# Nanobody design against a lipoyl-binding domain-containing protein

The target is a lipoyl-binding domain-containing protein from Aquimarina.

Target sequence: METQEEKIMKELIKMPSAMEEPMRIGDICHLRNSKVKKGDIIIIIESENYYMEIEAPINGLIQYNVEKNQLVMTGDLLCTIDKEQDIRI

Starting nanobody, numbered sequentially along the chain: QVQLQESGGGLVQAGGSLRLSCAASGGLSSNANYGWFRQAPGKEREFVAASRAAGGTLYYADSVRGRFTISRDNAKNTVYLEMNSLKPEDTAVYYCAANEDPDSPTIFTGNYDFWGQGTQVTVSS

In silico complex, binder last:
């Protein structure tokens, strides 16, 4: 019943608590479907007085669910990272 | 029992750089959130930067964009504020703060459990 697709771990990165809302996506820091490493800055999100740098929590392939200048609120899905693992039988 | 000790402040000319350190002791976990705040004479304390716990978010006041960087070294239980391109308006006492609530919604509002004594930063023109 086990498949390699079922072993892939996906991390959801959601908009964290913000000082001002809505905020705007200021930068999509990597190419879509590219590799990122834990700690890489992956999204910059801005408001008039504050900004946030979102770090990758894991290594993996990044898929963005937002685009530059899109307005976002706490809890919105920003991107997903498919964990970099080689799962074999 | 938790203590925070800032260091690295001083007098510097405009355009200069300083690195502030905040050493944590007394059992503060690697999952703590850290913040930097500053207070200039006659002004209210204001948020500068924060680091939410591991896998987290870095937060900055827009006034320090591109000039200040927060980082942490969990092996040393230390958080840093690297300050570049300093301006006279950056003159203030800088405070390190921490809390242990990984889900805290108030990381930028000054509702931290632990505070350092502050370090003076003076930027001359």
């Amino acid at each position: 019943m086990e498949t390699q697709e079922e072993k892939i771990m996906k991390e959801l990165i959601k908009m964290p608590s913000a000082m001002e809302e809505p905020m705007r996506i200021g930068d999509i820091c990597h190419l879509r479907n590219s590799k990122v490493k834990k700690g890489d800055i992956i999204i910059i999100i801005e408001s008039e007085n504050y900004y946030m740098e979102i770090e990758a929590p894991i290594n993996g392939l990044i898929q963005y669910n937002v685009e530059k200048n899109q307005l976002v609120m706490t809890g919105d899905l920003l991107c997903t990272i498919d964990k970099e693992q080689d799962i074999r039988i | 029992q938790v203590q925070l000790q800032e260091s690295g402040g001083g007098l510097v000319q405009a355009g200069g750089s300083l690195r502030l350190s905040c050493a944590a002791s007394g059992g503060l976990s690697s999952n703590a959130n850290y913040g930097w705040f500053r207070q200039a004479p006659g002004k209210e304390r204001e948020f500068v930067a924060a680091s939410r716990a591991a896998g987290g978010t870095l937060y900055y006041a827009d006034s320090v964009r591109g000039r200040f960087t927060i980082s942490r070294d969990n092996a040393k239980n230390t958080v840093y504020l690297e300050m570049n391109s300093l301006k006279p308006e950056d003159t203030a006492v800088y405070y390190c703060a921490a809390n242990e609530d990984p889900d805290s919604p108030t990381i930028f509002t000054g509702n931290y459990d632990f505070w350092g004594q502050g370090t003076q930063v003076t930027v001359s023109s």

All structures and binding effects here are computed, not measured, and may be mistaken.

## CDR2 and the target strand around E53

What happens with L to A at position 58? In the binder, L58 packs against target E55 and makes a backbone hydrogen bond with target E53.

Prediction: The variant is a poorer predicted binder than the start. Alanine keeps the backbone bond but loses the packing on E55, which suggests that the side chain contributes something the backbone cannot supply.

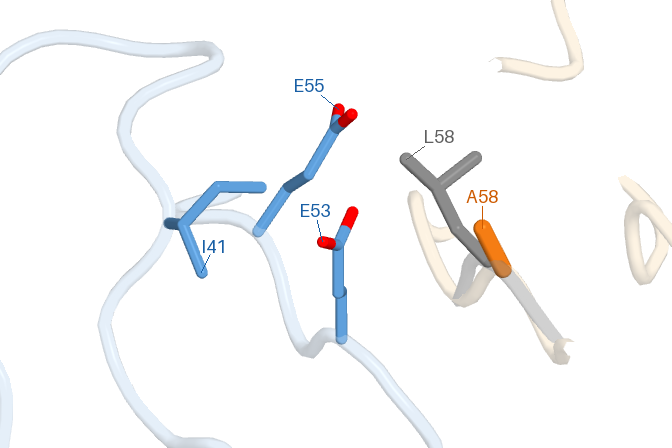
L to A at position 58 near target I41, E53 and E55, with the old side chain gray, the new one orange and target residues blue, as in all the close-ups. Only one of the repeated predictions is pictured each time, with dashes for its possible hydrogen bonds; the text counts only contacts that most of the models share.

How about G to S at position 56 with T to K at position 57? Binder G56 only grazes target E55, while T57 rests against target P16, M52 and I54.

Prediction: The calculation disfavors the pair. S56 gains a backbone bond with E55, but K57 loses M52. Binder Y59 also loses its hydrogen bond to target S17, and binder F108 leaves target A18. A long, charged lysine may fit this nonpolar patch badly, though neither edit is tested alone.

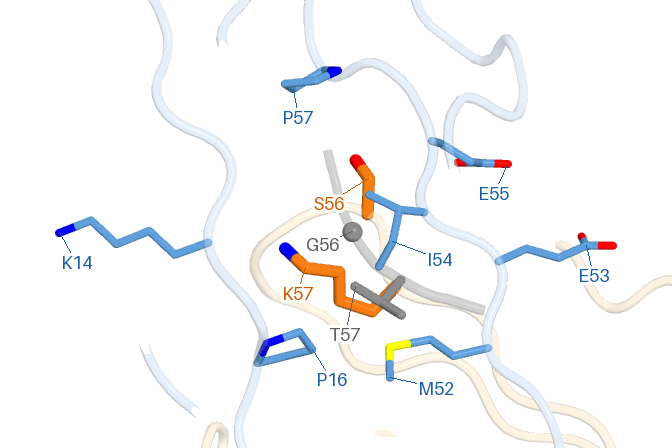
G to S at position 56 and T to K at position 57, with target P16, M52, I54 and E55.

What follows from L to Y at position 58 and Y to R at position 59? Binder L58 lies along target E53 and E55. Y59 packs on target M52 and hydrogen-bonds to the backbone of target S17.

Prediction: This is a large predicted loss. No reliable bound arrangement emerges, so contacts cannot explain it. One possibility is that arginine replaces the aromatic ring poorly beside M52.

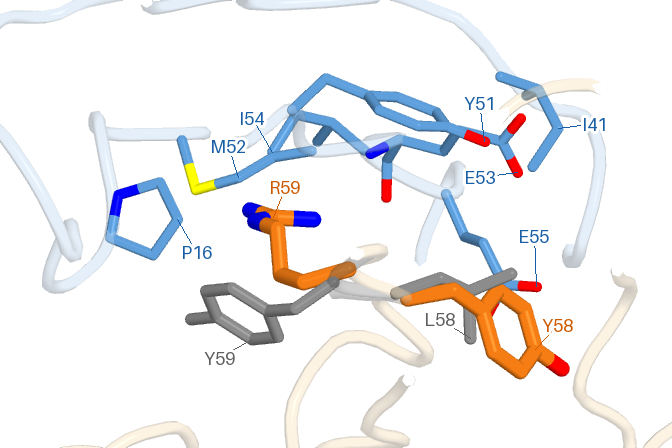
L to Y at position 58 and Y to R at position 59, overlaid on the earlier pose near target M52, E53 and E55.

And L to T at position 58, alone? Again the edit replaces the binder leucine that covers target E55.

Prediction: The variant is disfavored by the calculation. T58 keeps the backbone bond and adds a hydrogen bond to target E53, yet no longer packs on E55. As with alanine, the side chain seems too short, and the polar contact does not compensate.

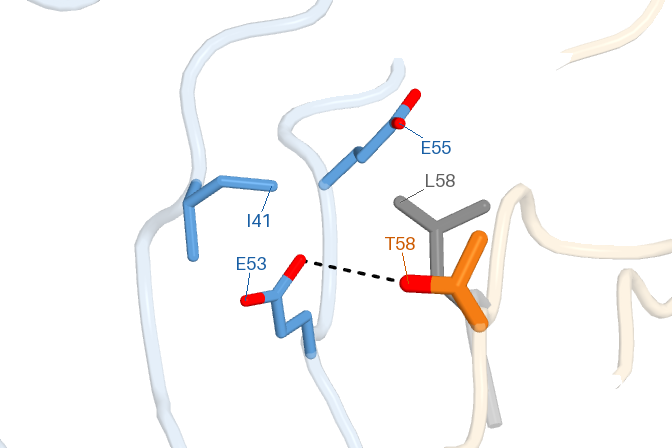
L to T at position 58, beside target I41, E53 and E55.

What of T to P at position 57, L to F at position 58 and F to L at position 108? Binder T57 touches target P16, M52 and I54, and L58 covers target E55. F108, in CDR3, sits against target A18 and M19.

Prediction: Together they make a poorer predicted binder. F58 preserves the leucine's contacts, and L108 keeps M19 while trading A18 for target Y50. P57 retains only P16, so thinner packing there is a plausible cause, although the edits cannot be separated.

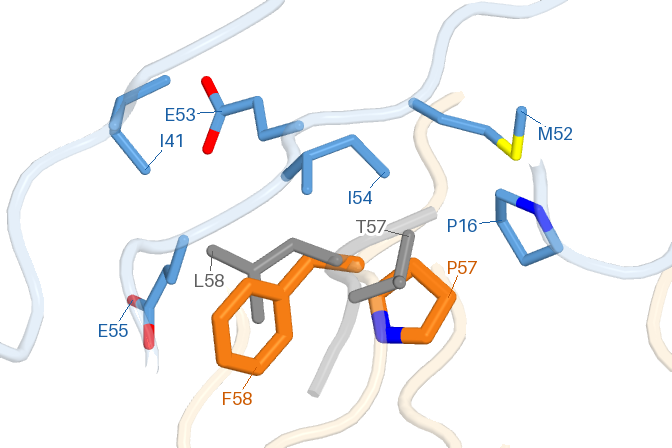
T to P at position 57 and L to F at position 58, with target P16, M52, I54 and E55.

How does the binder fare with G to D at position 56, L to I at position 58 and Y to N at position 59? Its G56 brushes target E55, L58 packs on that same glutamate, and Y59 engages target S17 and M52.

Prediction: The result is a predicted loss. I58 keeps the old contacts. D56 gains a backbone bond with E55 and packs on it and target P57, but brings two negative charges together. N59 loses the S17 bond and hardly reaches M52, and binder Y60 stops packing on target E53. Repulsion and the missing ring may both contribute.

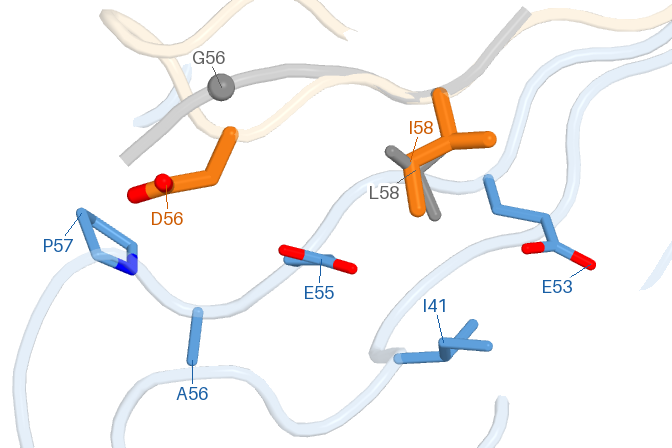
G to D at position 56 and L to I at position 58, near target E53, E55 and P57.

What about T to D at position 57, again with L to F at position 58 and F to L at position 108? The old residues contact the target's P16, M52 and I54 patch, its E55, and its A18 and M19, respectively.

Prediction: The calculation disfavors this set too. F58 and L108 make the same contacts as in the proline variant, and D57 holds only P16. Binder T109 gains target M19, but Y59 loses its bond to target S17. Every replacement for T57 so far gives up M52, hinting that threonine fits particularly well.

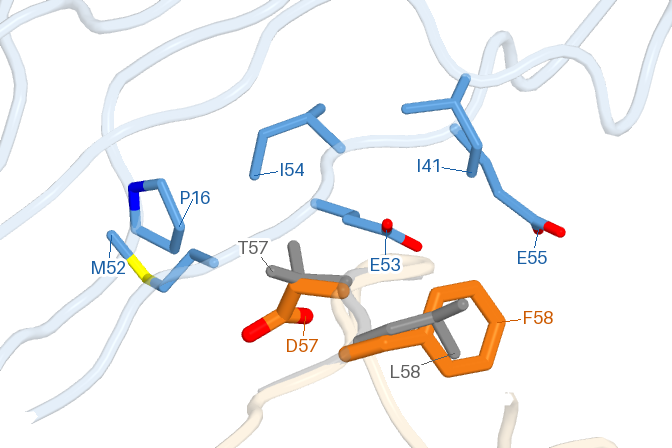
T to D at position 57 and L to F at position 58, with target P16, M52, I54 and E55.

## CDR3 and target M19

What does F to H at position 108 do by itself? The binder's phenylalanine packs against target A18 and M19.

Prediction: It gives a better predicted binder, and H108 is carried forward in the best design so far. Histidine touches M19 but not A18, while neighboring binder I107 now packs on target M19 and Y50. The gain may come from the loop settling differently, more than from histidine's own contacts.

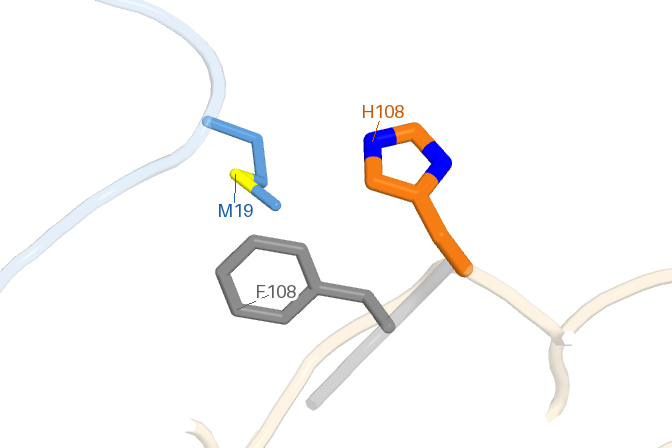
F to H at position 108 beside target M19, with the old binder overlaid on the new pose.

## CDR2 and the surface around target E55

What comes of G to L at position 55, L to R at position 58 and I to F at position 107? Binder G55 barely reaches target E55, L58 packs on it, and I107 lies against target M19 and Y50.

Prediction: The variant is a much poorer predicted binder than the best design so far. Yet R58 forms salt bridges with target E53 and E55, F107 adds target A18, and L55 grazes target P16. These contacts do not explain the loss. Salt bridges on a protein surface compete with water, so pairing charges need not pay.

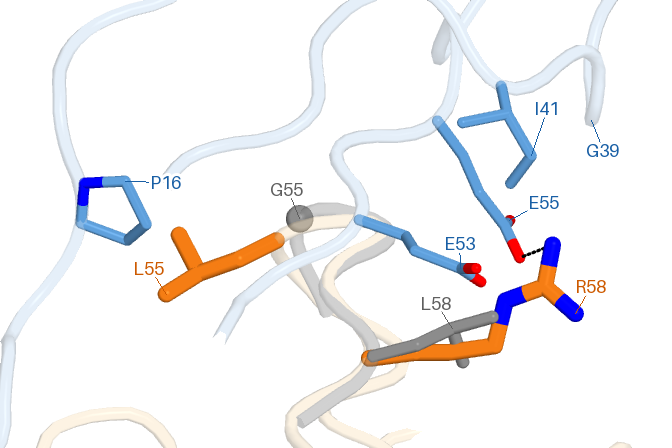
G to L at position 55 and L to R at position 58, near target P16, E53 and E55.

And G to H at position 55, T to D at position 57 and L to P at position 58? Binder G55 skims target E55, T57 now rests on target P16 and M52, and L58 pairs its backbone with target E53.

Prediction: The calculation strongly disfavors them and finds no dependable pose. Proline has no backbone NH to donate and could disrupt the pairing with E53, but the other edits may share the blame.

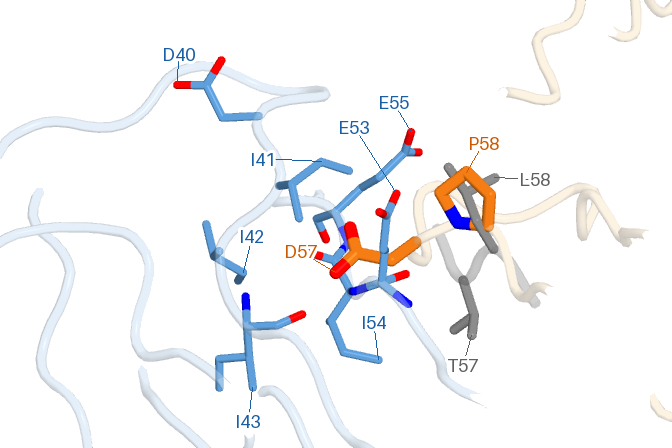
T to D at position 57 and L to P at position 58, overlaid on the earlier pose near target E53, I54 and E55.

What happens with G to E at position 56 and L to F at position 58? In the best design so far, G56 makes a backbone bond with target E55, and L58 packs on that residue.

Prediction: Predicted binding is about unchanged, and the edits are not kept. E56 retains the backbone bond and adds packing on target P57, while F58 matches the leucine's contacts. An acid so near E55 may offset the added packing.

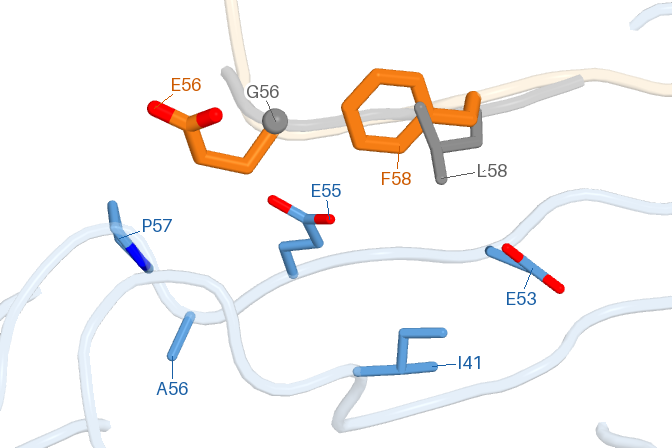
G to E at position 56 and L to F at position 58, with target E53, E55 and P57.

What about G to H at position 56, also with L to F at position 58? The same binder glycine and leucine, both contacting target E55, are replaced.

Prediction: This pair is a predicted gain, and both edits join the best design so far. H56 keeps the backbone bond and packs on target E55 as well as P57, while F58 still covers E55. Only position 56 differs from the previous variant, so histidine is favored over glutamate here, perhaps because its ring covers both residues without adding negative charge.

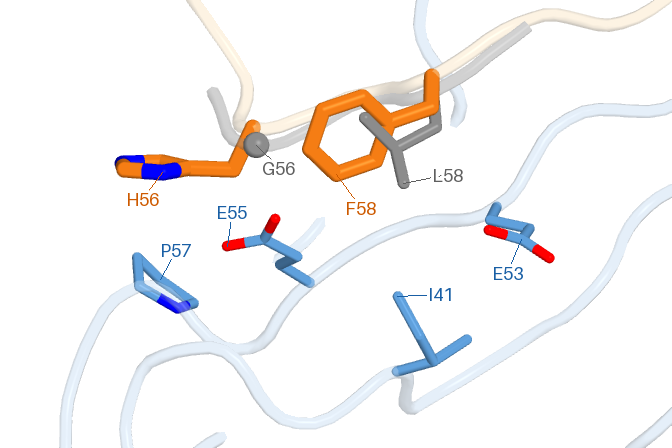
G to H at position 56 and L to F at position 58, with target E53, E55 and P57.

How do H to R at position 56 and F to E at position 58 compare? Both binder rings pack on target E55, and H56 also touches target P57.

Prediction: They make a poorer predicted binder. The backbone bonds survive, but R56 packs only on P57. E58 still touches E55 while placing its charge near both target E53 and E55. Repulsion is a likely contributor, as is the loss of histidine's packing.

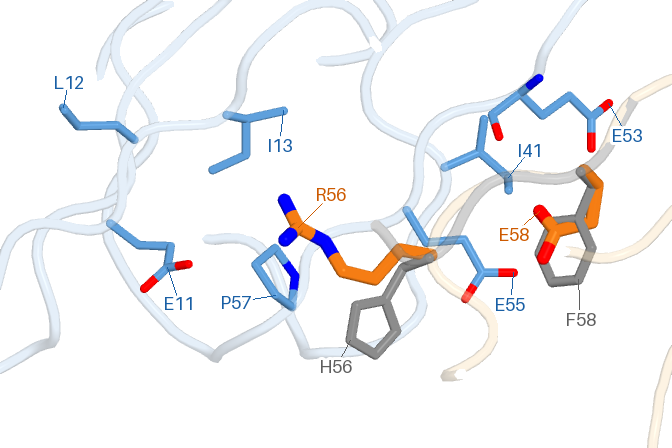
H to R at position 56 and F to E at position 58, near target E53, E55 and P57.

What of G to D at position 55, F to L at position 58 and I to V at position 107? Binder G55 now just brushes target I54, F58 covers target E55, and I107 packs on target M19 and Y50.

Prediction: The calculation finds little difference, so the best design so far stands. D55 packs on target P16, while L58 and V107 keep their predecessors' contacts. Both positions appear to accept a somewhat smaller hydrophobic residue, unless opposing effects cancel.

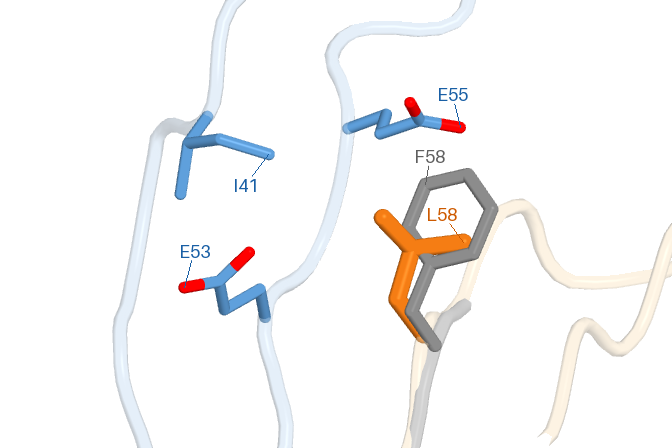
F to L at position 58, beside target I41, E53 and E55.

## CDR3 and CDR2 along the target's P16 to M19 loop

What does H to P at position 108 do? In the best design so far, binder H108 has no consistent contact with the target.

Prediction: The edit is roughly neutral in the calculation and is not kept. P108 packs on target M19 and Y50, but binder I107 loses both. One residue seems simply to take over from its neighbor.

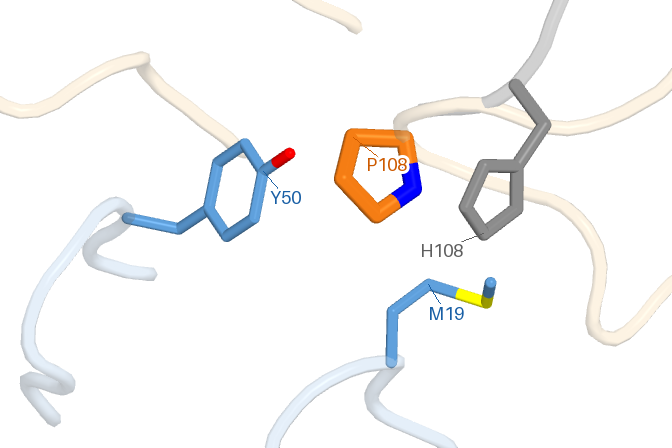
H to P at position 108 near target M19 and Y50, with the old binder overlaid on the new pose.

What follows from T to K at position 57, F to Y at position 58 and D to T at position 103? Binder T57 packs on target P16 and M52, F58 packs on target E55, and D103 lightly touches target S17.

Prediction: The predicted loss is large. Y58 keeps the old contacts and adds a hydrogen bond to E55, while T103 makes no lasting contact. K57 loses M52, as it did before. That fits a preference for threonine, though it may not account for the whole drop.

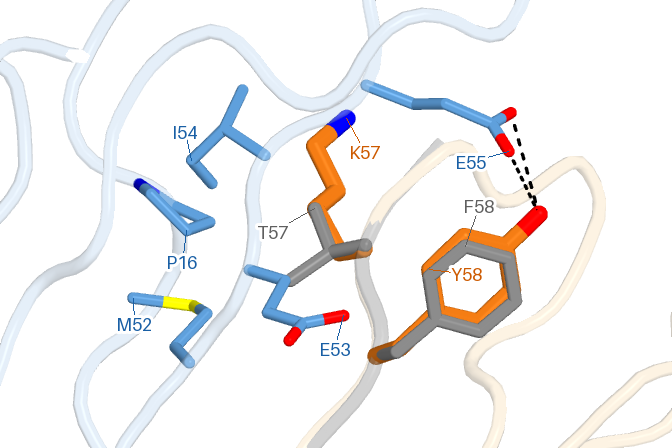
T to K at position 57 and F to Y at position 58, with target P16, M52, E53 and E55.

How about G to L at position 55, P to S at position 105 and H to P at position 108? Binder G55 grazes target I54, and neither P105 nor H108 holds a stable contact with the target.

Prediction: The combination is favored by the calculation and becomes the best design so far. L55 and S105 only brush target P16 and S17, respectively. P108 packs on target M19, binder T109 gains M19 and target Y50, and I107 lets go of Y50. Since P108 alone is neutral, the gain appears to need at least one companion edit. Moving the proline may reshape CDR3 to suit this surface.

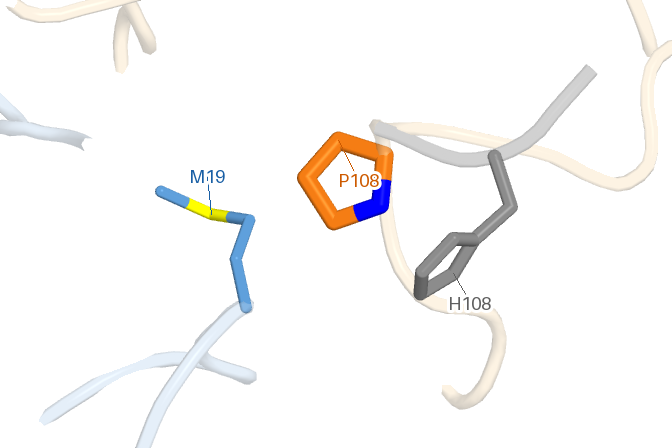
H to P at position 108 beside target M19, with the old binder overlaid on the new pose.

And T to H at position 106? Binder T106 makes only glancing contact with target S17.

Prediction: Predicted binding stays about the same, and the edit is not kept. H106 touches S17 just as lightly, suggesting that this side chain contributes little to the interface.

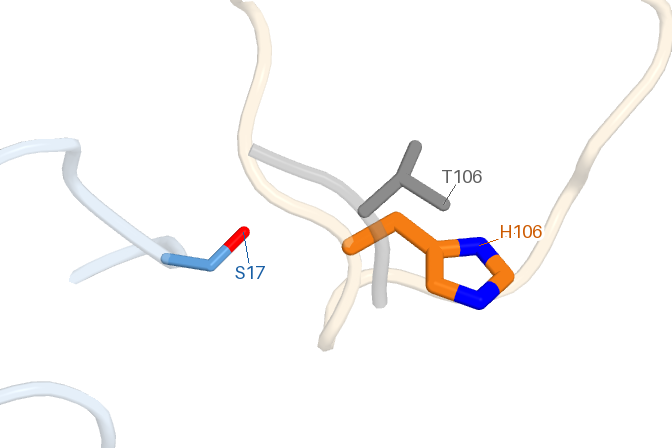
T to H at position 106, beside target S17.

## What the target wants from a binder

The best design overall carries L55, H56, F58, S105 and P108. It is a far better predicted binder than the start, and its interface is modelled with confidence.

Final sequence: QVQLQESGGGLVQAGGSLRLSCAASGGLSSNANYGWFRQAPGKEREFVAASRAALHTFYYADSVRGRFTISRDNAKNTVYLEMNSLKPEDTAVYYCAANEDPDSSTIPTGNYDFWGQGTQVTVSS

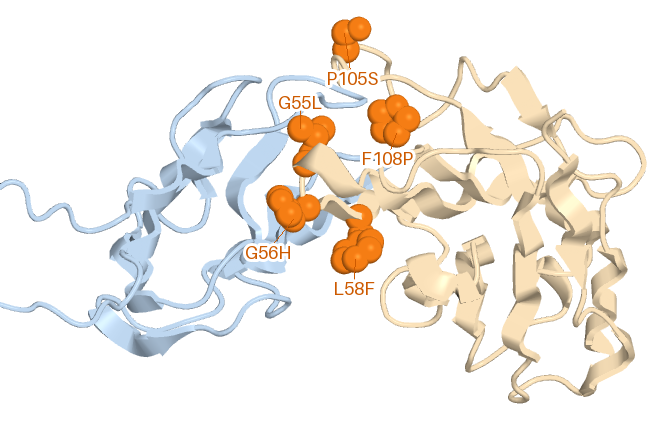
The whole final complex, with the target pale blue, the binder pale orange and side chains that differ from the start as orange spheres.

The predictions favor a binder that pairs its backbone with the target's strand and the adjoining loop. Binder H56, F58, Y60 and D62 bond in this way to target E55, E53, Y51 and N49, respectively. The framework also supplies a salt bridge from R65 to target E46 and packing from F47 on target Y50, though no variant tests these residues.

Within CDR2, the calculation favors histidine at position 56, covering target E55 and P57, and threonine at 57, against P16 and M52. Position 58 suits a sizeable hydrophobic residue such as leucine or phenylalanine, and the final F58 packs on target I41 and E55. Tyrosine at 59 seems worth keeping for its bond to target S17 and its packing on M19 and M52.

In CDR3, the fit of the whole loop appears to matter more than any one side chain. Binder I107, P108 and T109 gather around target M19, T109 also reaches Y50, and S104 hydrogen-bonds to S17.

The predictions argue against short side chains at position 58. With less certainty, because these edits come in combinations, they also argue against proline or charge at 58, acids at 56, and replacing T57 or Y59. Around the target's glutamates, they favor side chains that pack over those that add a hydrogen bond or salt bridge.